The target is a polymerase beta nucleotidyltransferase domain-containing protein from Pseudomonadota. Its site is a largely helical surface, flanked by loops, with hydrophobic side chains beside a run of glutamates.

Target sequence: MNPDVSAAHKLIRCSLPPEAAKLWLFGSRARGDARRWSDIDIAVEPLRRLPPGLLAELREMLAESSLLLDVDLVDLSAASPALRNVIKEEGIAWND

Starting nanobody binder: QVQLQESGGGLVQAGGSLRLSCAASGYTSSILVIGWYRQAPGKEREFVAAILRRGTTNYADSVKGRFTISRDNAKNTVYLQMNSLKPEDTAVYYCAAILRDDVGVRYWGQGTQVTVSS

Numbering is sequential along each chain, not by an antibody scheme. All structures and binding effects here are computed, not measured. Each step alters the running best, initially the starting binder.

## Step 1: position 32

What does p.Leu32Ala in CDR1 do?

Result: It is predicted to be very harmful. Leu32 rests on target Leu11 and Met61, whereas the variant cannot be placed reliably. Alanine is probably too short to cover this hydrophobic patch.

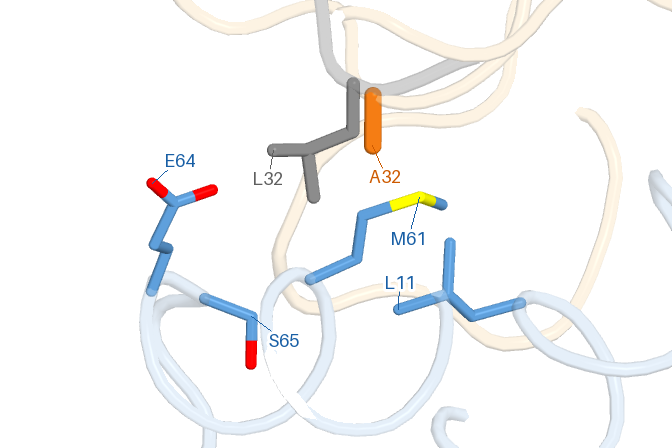
p.Leu32Ala overlaid on the earlier pose near target Leu11 and Met61, with old side chains gray, new ones orange and target residues blue. These views use one predicted model apiece and draw its polar contacts as dashes; the description keeps to bonds found in a majority of the models.

## Step 2: positions 58 and 98

How do p.Asn58Asp in CDR2 and p.Ile98Trp in CDR3 fare together?

Result: The calculation strongly disfavors them. Asn58 hydrogen-bonds to the target's Ser15 backbone and touches its Pro51, while Ile98 lies against its Leu11 and Cys14. No dependable pose remains, and either the new charge or the added bulk could be responsible.

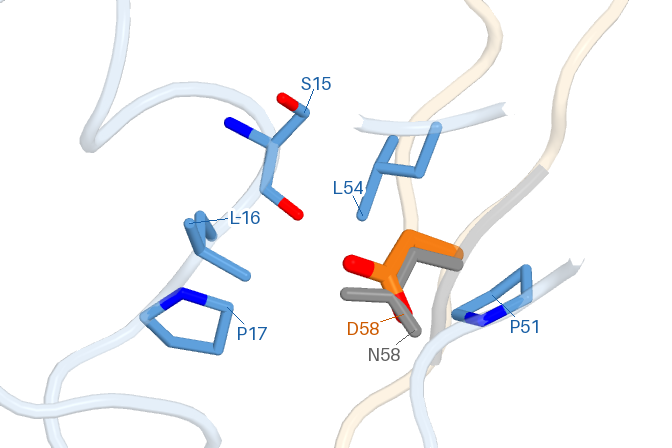
p.Asn58Asp overlaid on the earlier pose near target Ser15 and Pro51.

## Step 3: positions 98 and 103

What about p.Ile98Phe with p.Val103Ile, both in CDR3?

Result: The pair ranks far worse. Val103 meets target Ala7, Leu11 and Leu67, next to the patch under Ile98. The variant's placement is uncertain. A rigid ring may fit poorly at 98, but neither substitution is isolated.

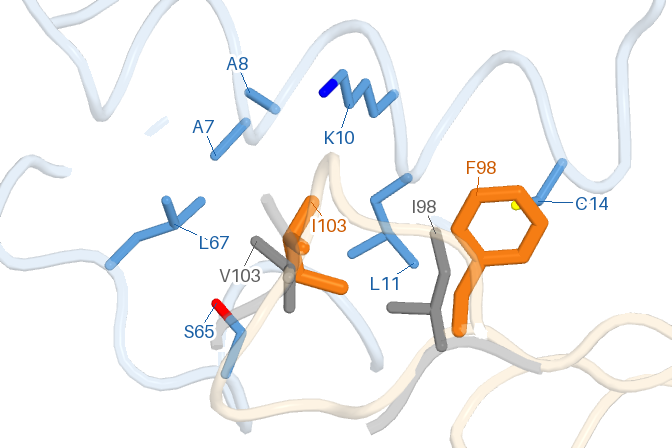
p.Ile98Phe and p.Val103Ile overlaid on the earlier pose near target Leu11, Cys14 and Leu67.

## Step 4: positions 56 and 101

What follows from p.Thr56Ile in CDR2 with p.Asp101Arg in CDR3?

Result: They are predicted to be highly deleterious. Thr56 touches target Leu54 and hydrogen-bonds to target Glu57, while Asp101's backbone bonds to target Ser66. The new pose is unreliable, perhaps through the lost hydroxyl or the reversed charge.

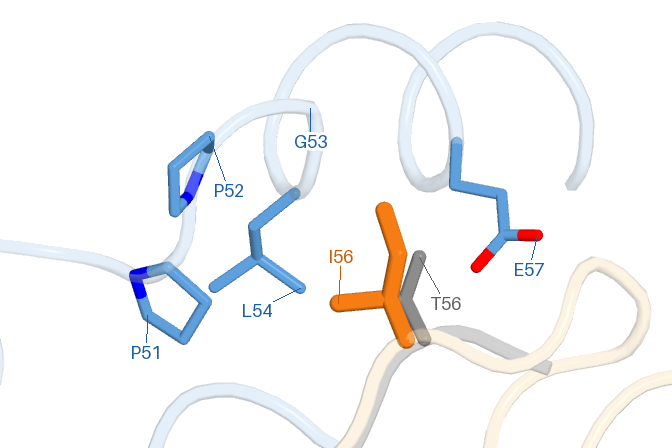
p.Thr56Ile near target Leu54 and Glu57.

## Step 5: positions 56 and 58

How does CDR2 respond to p.Thr56Met with p.Asn58His?

Result: The combination is computed to be very unfavorable. It replaces the small polar side chains that bond to target Glu57 and Ser15, and no trustworthy pose emerges. Larger residues may not reproduce that geometry.

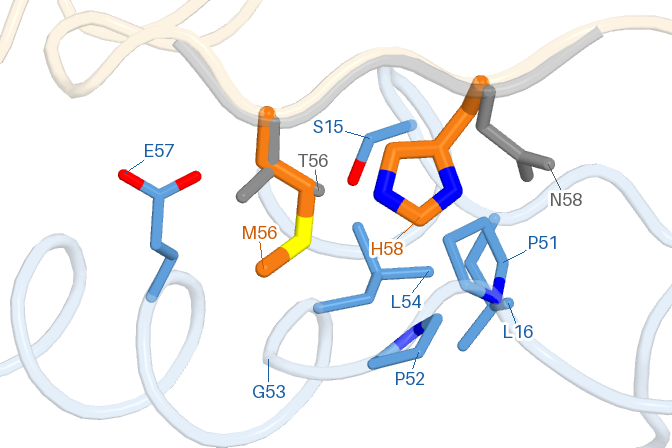
p.Thr56Met and p.Asn58His overlaid on the earlier pose near target Ser15 and Glu57.

## Step 6: positions 52 and 98

What happens with p.Leu52Thr in CDR2 and p.Ile98Thr?

Result: The design ranks much worse. Leu52 nestles among target Ser15, Leu54, Glu57, Leu58 and Met61, bridging two helices. The variant has no clear placement. Threonine, shorter and more polar, plausibly underfills either hydrophobic spot.

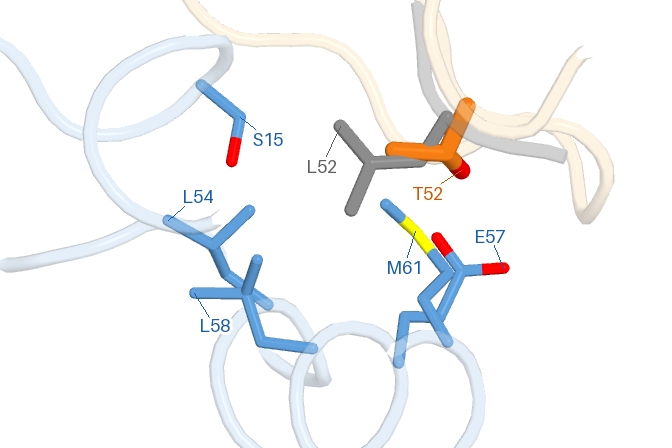
p.Leu52Thr overlaid on the earlier pose near target Leu54, Leu58 and Met61.

## Step 7: positions 103 and 106

What do p.Val103Ile and p.Arg106Glu do in CDR3?

Result: They are predicted to be helpful, and both enter the running best. Ile103 keeps valine's contacts and also reaches target Ser65. Glu106 gives up arginine's contact with target Cys14, whose backbone now bonds to binder Tyr37. Fuller packing may contribute, though the credit cannot be divided. The result also points to Phe98 as the likelier problem in step 3.

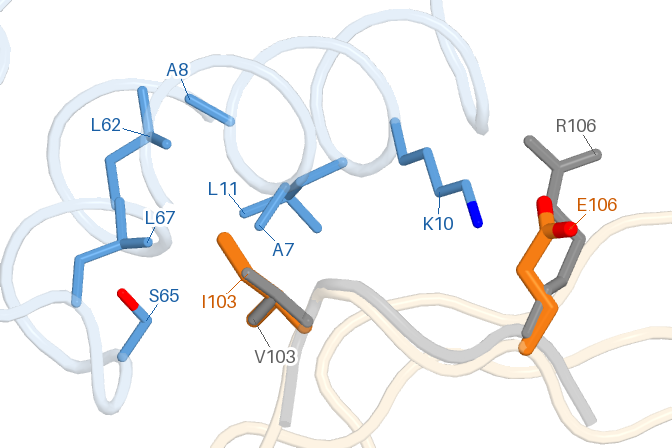
p.Val103Ile and p.Arg106Glu with target Ala7, Leu11, Ser65 and Leu67.

## Step 8: position 50

What is the effect of p.Ala50Leu in CDR2?

Result: It is strongly disfavored by the calculation. Leucine keeps alanine's contact with target Ser15 and adds target Pro17. However, binder Tyr37 loses its new bond, binder Phe47 leaves target Ser15 and binder Leu52 leaves target Leu54. The extra bulk seems to shift its neighbors out of place.

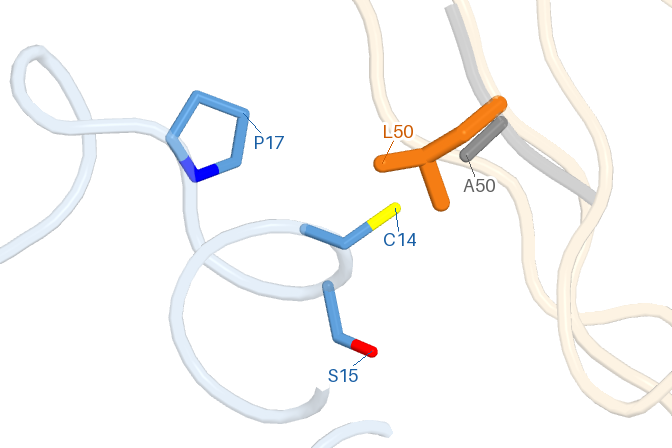
p.Ala50Leu near target Cys14, Ser15 and Pro17.

## Step 9: positions 58 and 103

How does p.Asn58Asp fare with the reversion p.Ile103Val?

Result: A very harmful effect is predicted, with no reliable pose. Valine at 103 allowed a pose in the starting binder, so suspicion falls on Asp58, without proof. Aspartate lacks the amide that can donate a hydrogen bond to the target's Ser15 backbone.

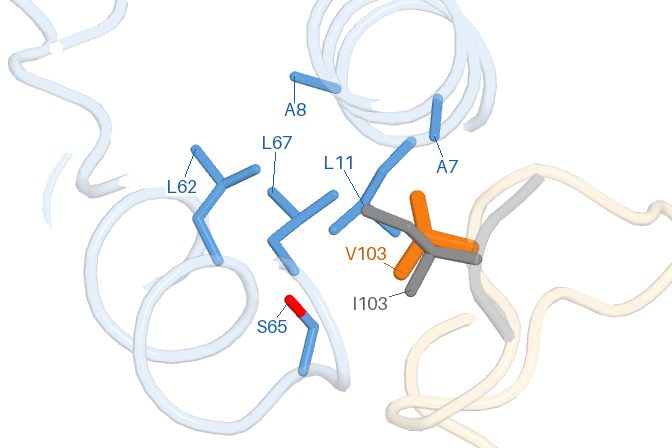
p.Ile103Val overlaid on the earlier pose near target Leu11, Ser65 and Leu67.

## Step 10: positions 59 and 101

What comes of p.Tyr59Ser in CDR2 with p.Asp101Trp?

Result: This variant ranks far worse. Tyr59 has no persistent target contact, and Asp101 bonds to target Ser66 through its backbone. These contacts do not explain why the pose becomes uncertain.

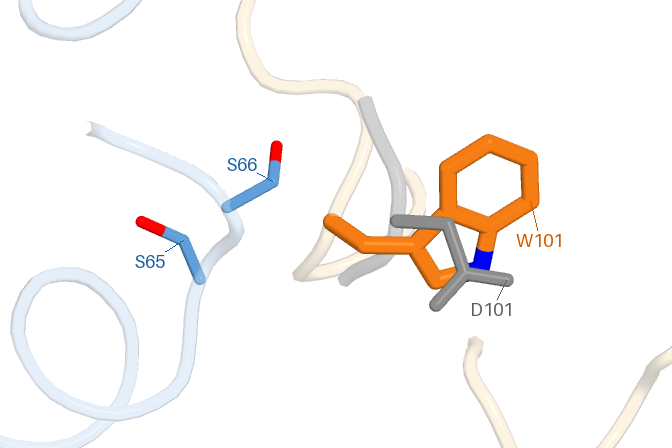
p.Asp101Trp overlaid on the earlier pose near target Ser65 and Ser66.

## Step 11: position 32

What does p.Leu32Tyr do?

Result: It is predicted to be beneficial and joins the running best. Tyrosine still covers target Leu11 and Met61, reaches target Ser65, and hydrogen-bonds to the Met61 and Ser65 backbones. Binder Arg53 gains a salt bridge to target Glu60, and binder Arg100 bonds to the target's Glu64 backbone. A ring tipped with a hydroxyl appears to suit a hydrophobic patch ending in exposed backbone.

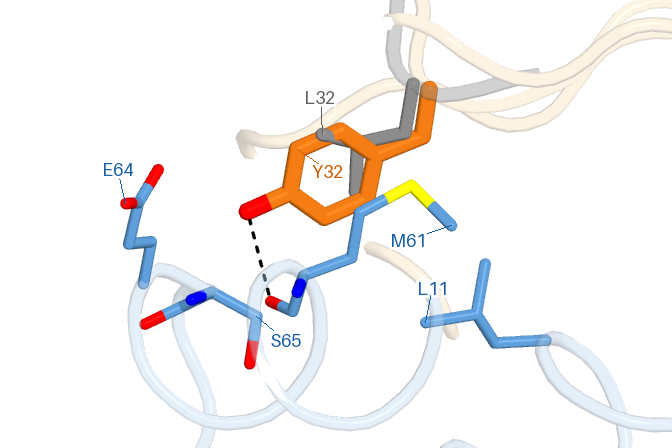
p.Leu32Tyr near target Leu11, Met61, Glu64 and Ser65.

## Step 12: positions 32 and 57

How do p.Tyr32Trp and, in CDR2, p.Thr57Tyr compare?

Result: Together they are predicted to be neutral and are not kept. Trp32 lies on target Met61, Glu64 and Ser65, without tyrosine's backbone bonds or its contact with target Leu11. Binder position 57 only grazes target Pro51, before and after. The broader ring at 32 may offset the lost bonds.

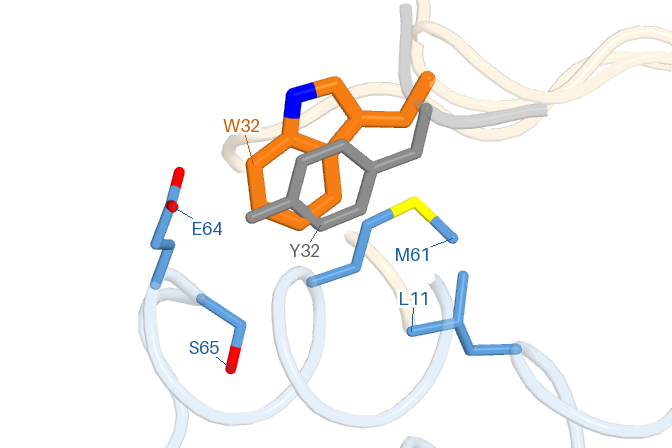
p.Tyr32Trp near target Leu11, Met61, Glu64 and Ser65.

## Step 13: positions 55 and 103

What about p.Gly55Leu in CDR2 with p.Ile103Leu?

Result: The pair is computed to be unfavorable. Leu103 meets the same target residues as isoleucine, and binder position 55 still just brushes target Glu57. Yet binder Tyr32 loses target Ser65, and binder Asp101 loses target Ser66. Altered branching or the loss of a flexible glycine might shift the loops.

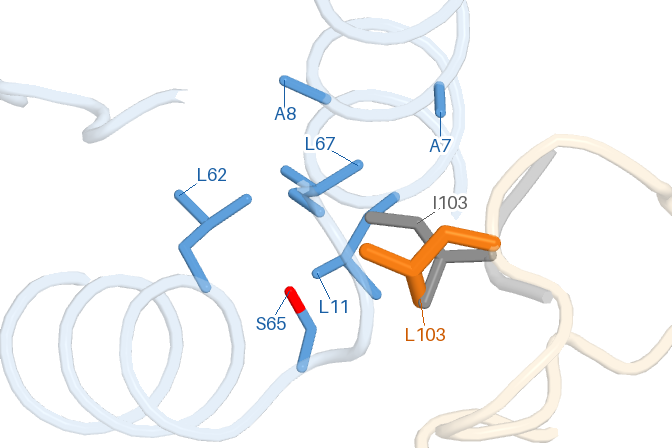
p.Ile103Leu near target Ala7, Leu11, Ser65 and Leu67.

## Step 14: position 59

What is the effect of p.Tyr59Asn?

Result: It is predicted to be harmless but brings no gain, so Tyr59 stays. Tyrosine only skims target Arg48, while asparagine bonds to it through its own backbone. This peripheral side chain seems to matter little.

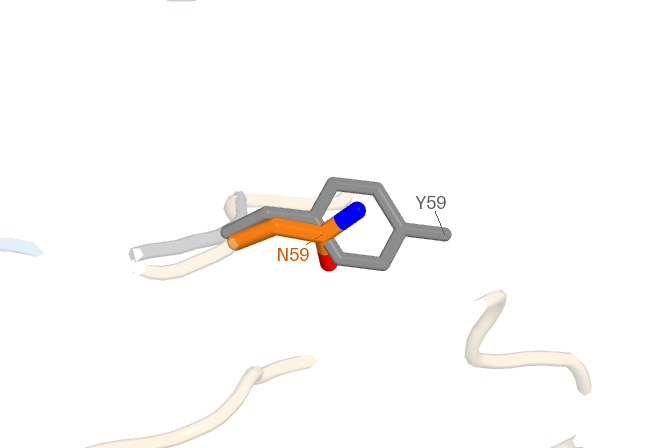
p.Tyr59Asn, with no target residue close enough to be drawn.

## Step 15: position 98

How does p.Ile98Val fare?

Result: The calculation heavily disfavors it. Valine keeps target Cys14 but no longer reaches target Leu11, and binder Tyr37, Leu52 and Arg53 each lose contact. Isoleucine's length and shape appear closely matched to this spot, consistent with the earlier pairs that changed it.

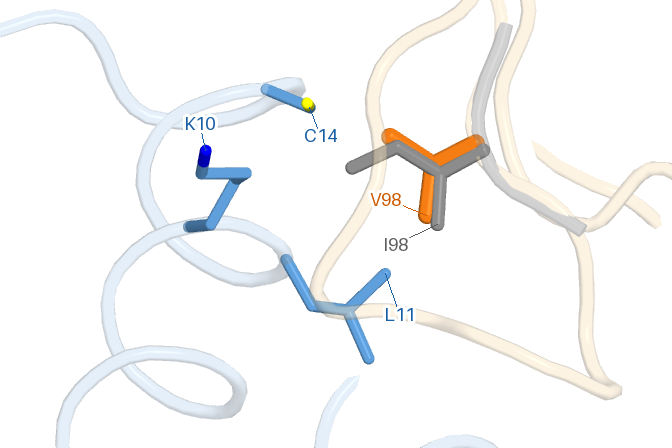
p.Ile98Val near target Lys10, Leu11 and Cys14.

## Step 16: position 32

What happens with p.Tyr32Asn?

Result: It is predicted to be severely deleterious. Asparagine touches only target Met61 and makes none of tyrosine's backbone bonds, while binder Arg53 loses its bridge to target Glu60. As with alanine, the side chain probably offers too little hydrophobic surface.

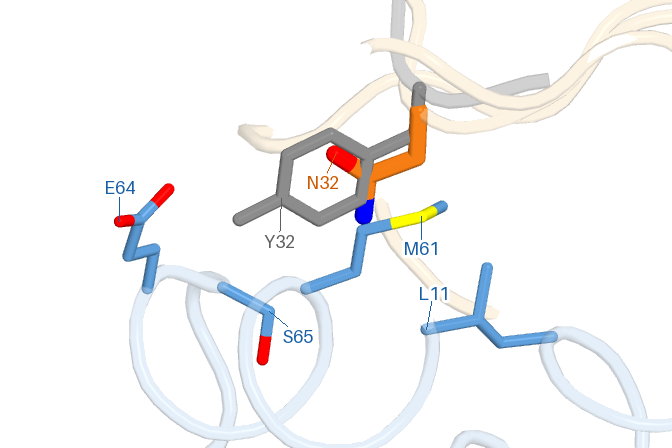
p.Tyr32Asn near target Leu11, Met61 and Ser65.

## Step 17: positions 53 and 54

What do p.Arg53Tyr and p.Arg54Lys do in CDR2?

Result: They rank about the same as the running best and are not adopted. Tyr53 gives up salt bridges to target Glu60 and Glu64, but Lys54 preserves arginine's bridge to Glu60. Both backbones still bond to target Glu57. One positive charge here may be enough.

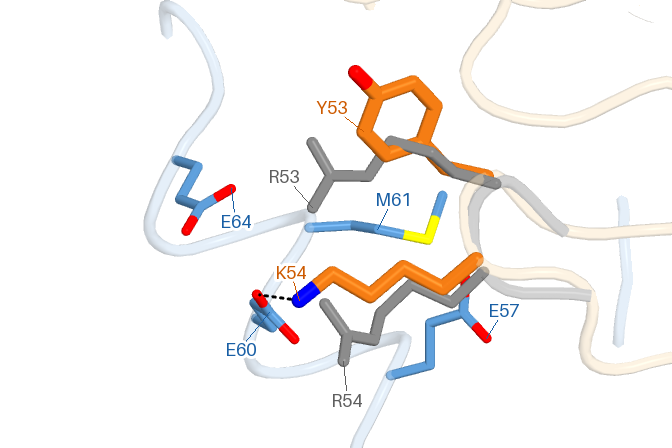
p.Arg53Tyr and p.Arg54Lys near target Glu57, Glu60 and Glu64.

## Step 18: positions 57 and 100

How do p.Thr57Trp and, in CDR3, p.Arg100Tyr fare?

Result: They are computed to be highly unfavorable. Tyr100 loses arginine's bond to the target's Glu64 backbone and only brushes that region, while Trp57 stays marginal at target Pro51. That bond also disappears in step 12 without penalty, so its loss is an incomplete explanation.

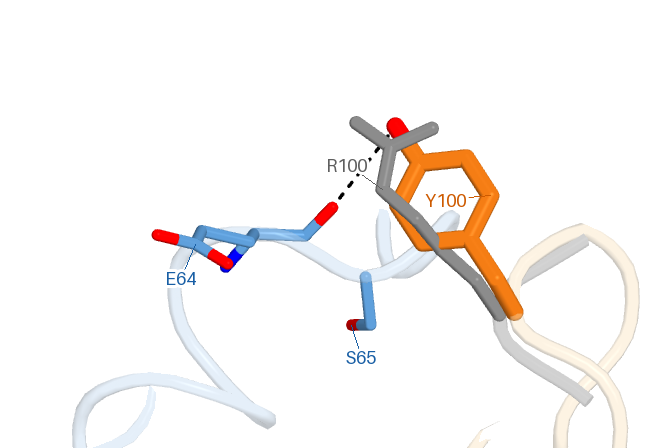
p.Arg100Tyr near target Glu64 and Ser65.

## The overall best

The best design carries p.Leu32Tyr, p.Val103Ile and p.Arg106Glu. It ranks far better than the start, with a confidently predicted interface.

Final sequence: QVQLQESGGGLVQAGGSLRLSCAASGYTSSIYVIGWYRQAPGKEREFVAAILRRGTTNYADSVKGRFTISRDNAKNTVYLQMNSLKPEDTAVYYCAAILRDDIGVEYWGQGTQVTVSS

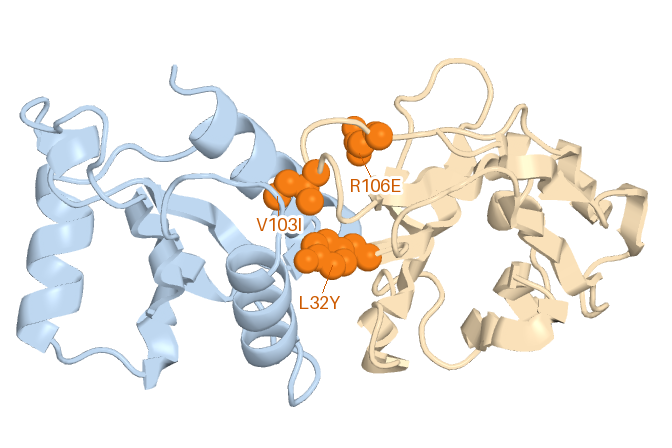
The final complex, target pale blue and binder pale orange, with side chains that differ from the start as orange spheres.

## What this target wants

The predictions favor close hydrophobic cover of target Leu11, Cys14 and Met61. On the binder, that means a large ring such as tyrosine at 32, isoleucine at 98 and leucine at 52, with a small residue at 50. Ile103 is favored in company with Glu106.

Around this core, the favored designs keep binder Thr56 and Asn58 as small hydrogen-bonding residues, a positive charge at 54 facing target Glu60, and Arg100 and Asp101 beside target Glu64 and Ser66. Most of this evidence comes from paired substitutions. Binder positions 53 and 59 appear more tolerant.

The calculations argue most directly against a small side chain at binder position 32, a shorter one at 98 and added bulk at 50. Less certainly, they also disfavor aromatic rings at 98 and aspartate at 58.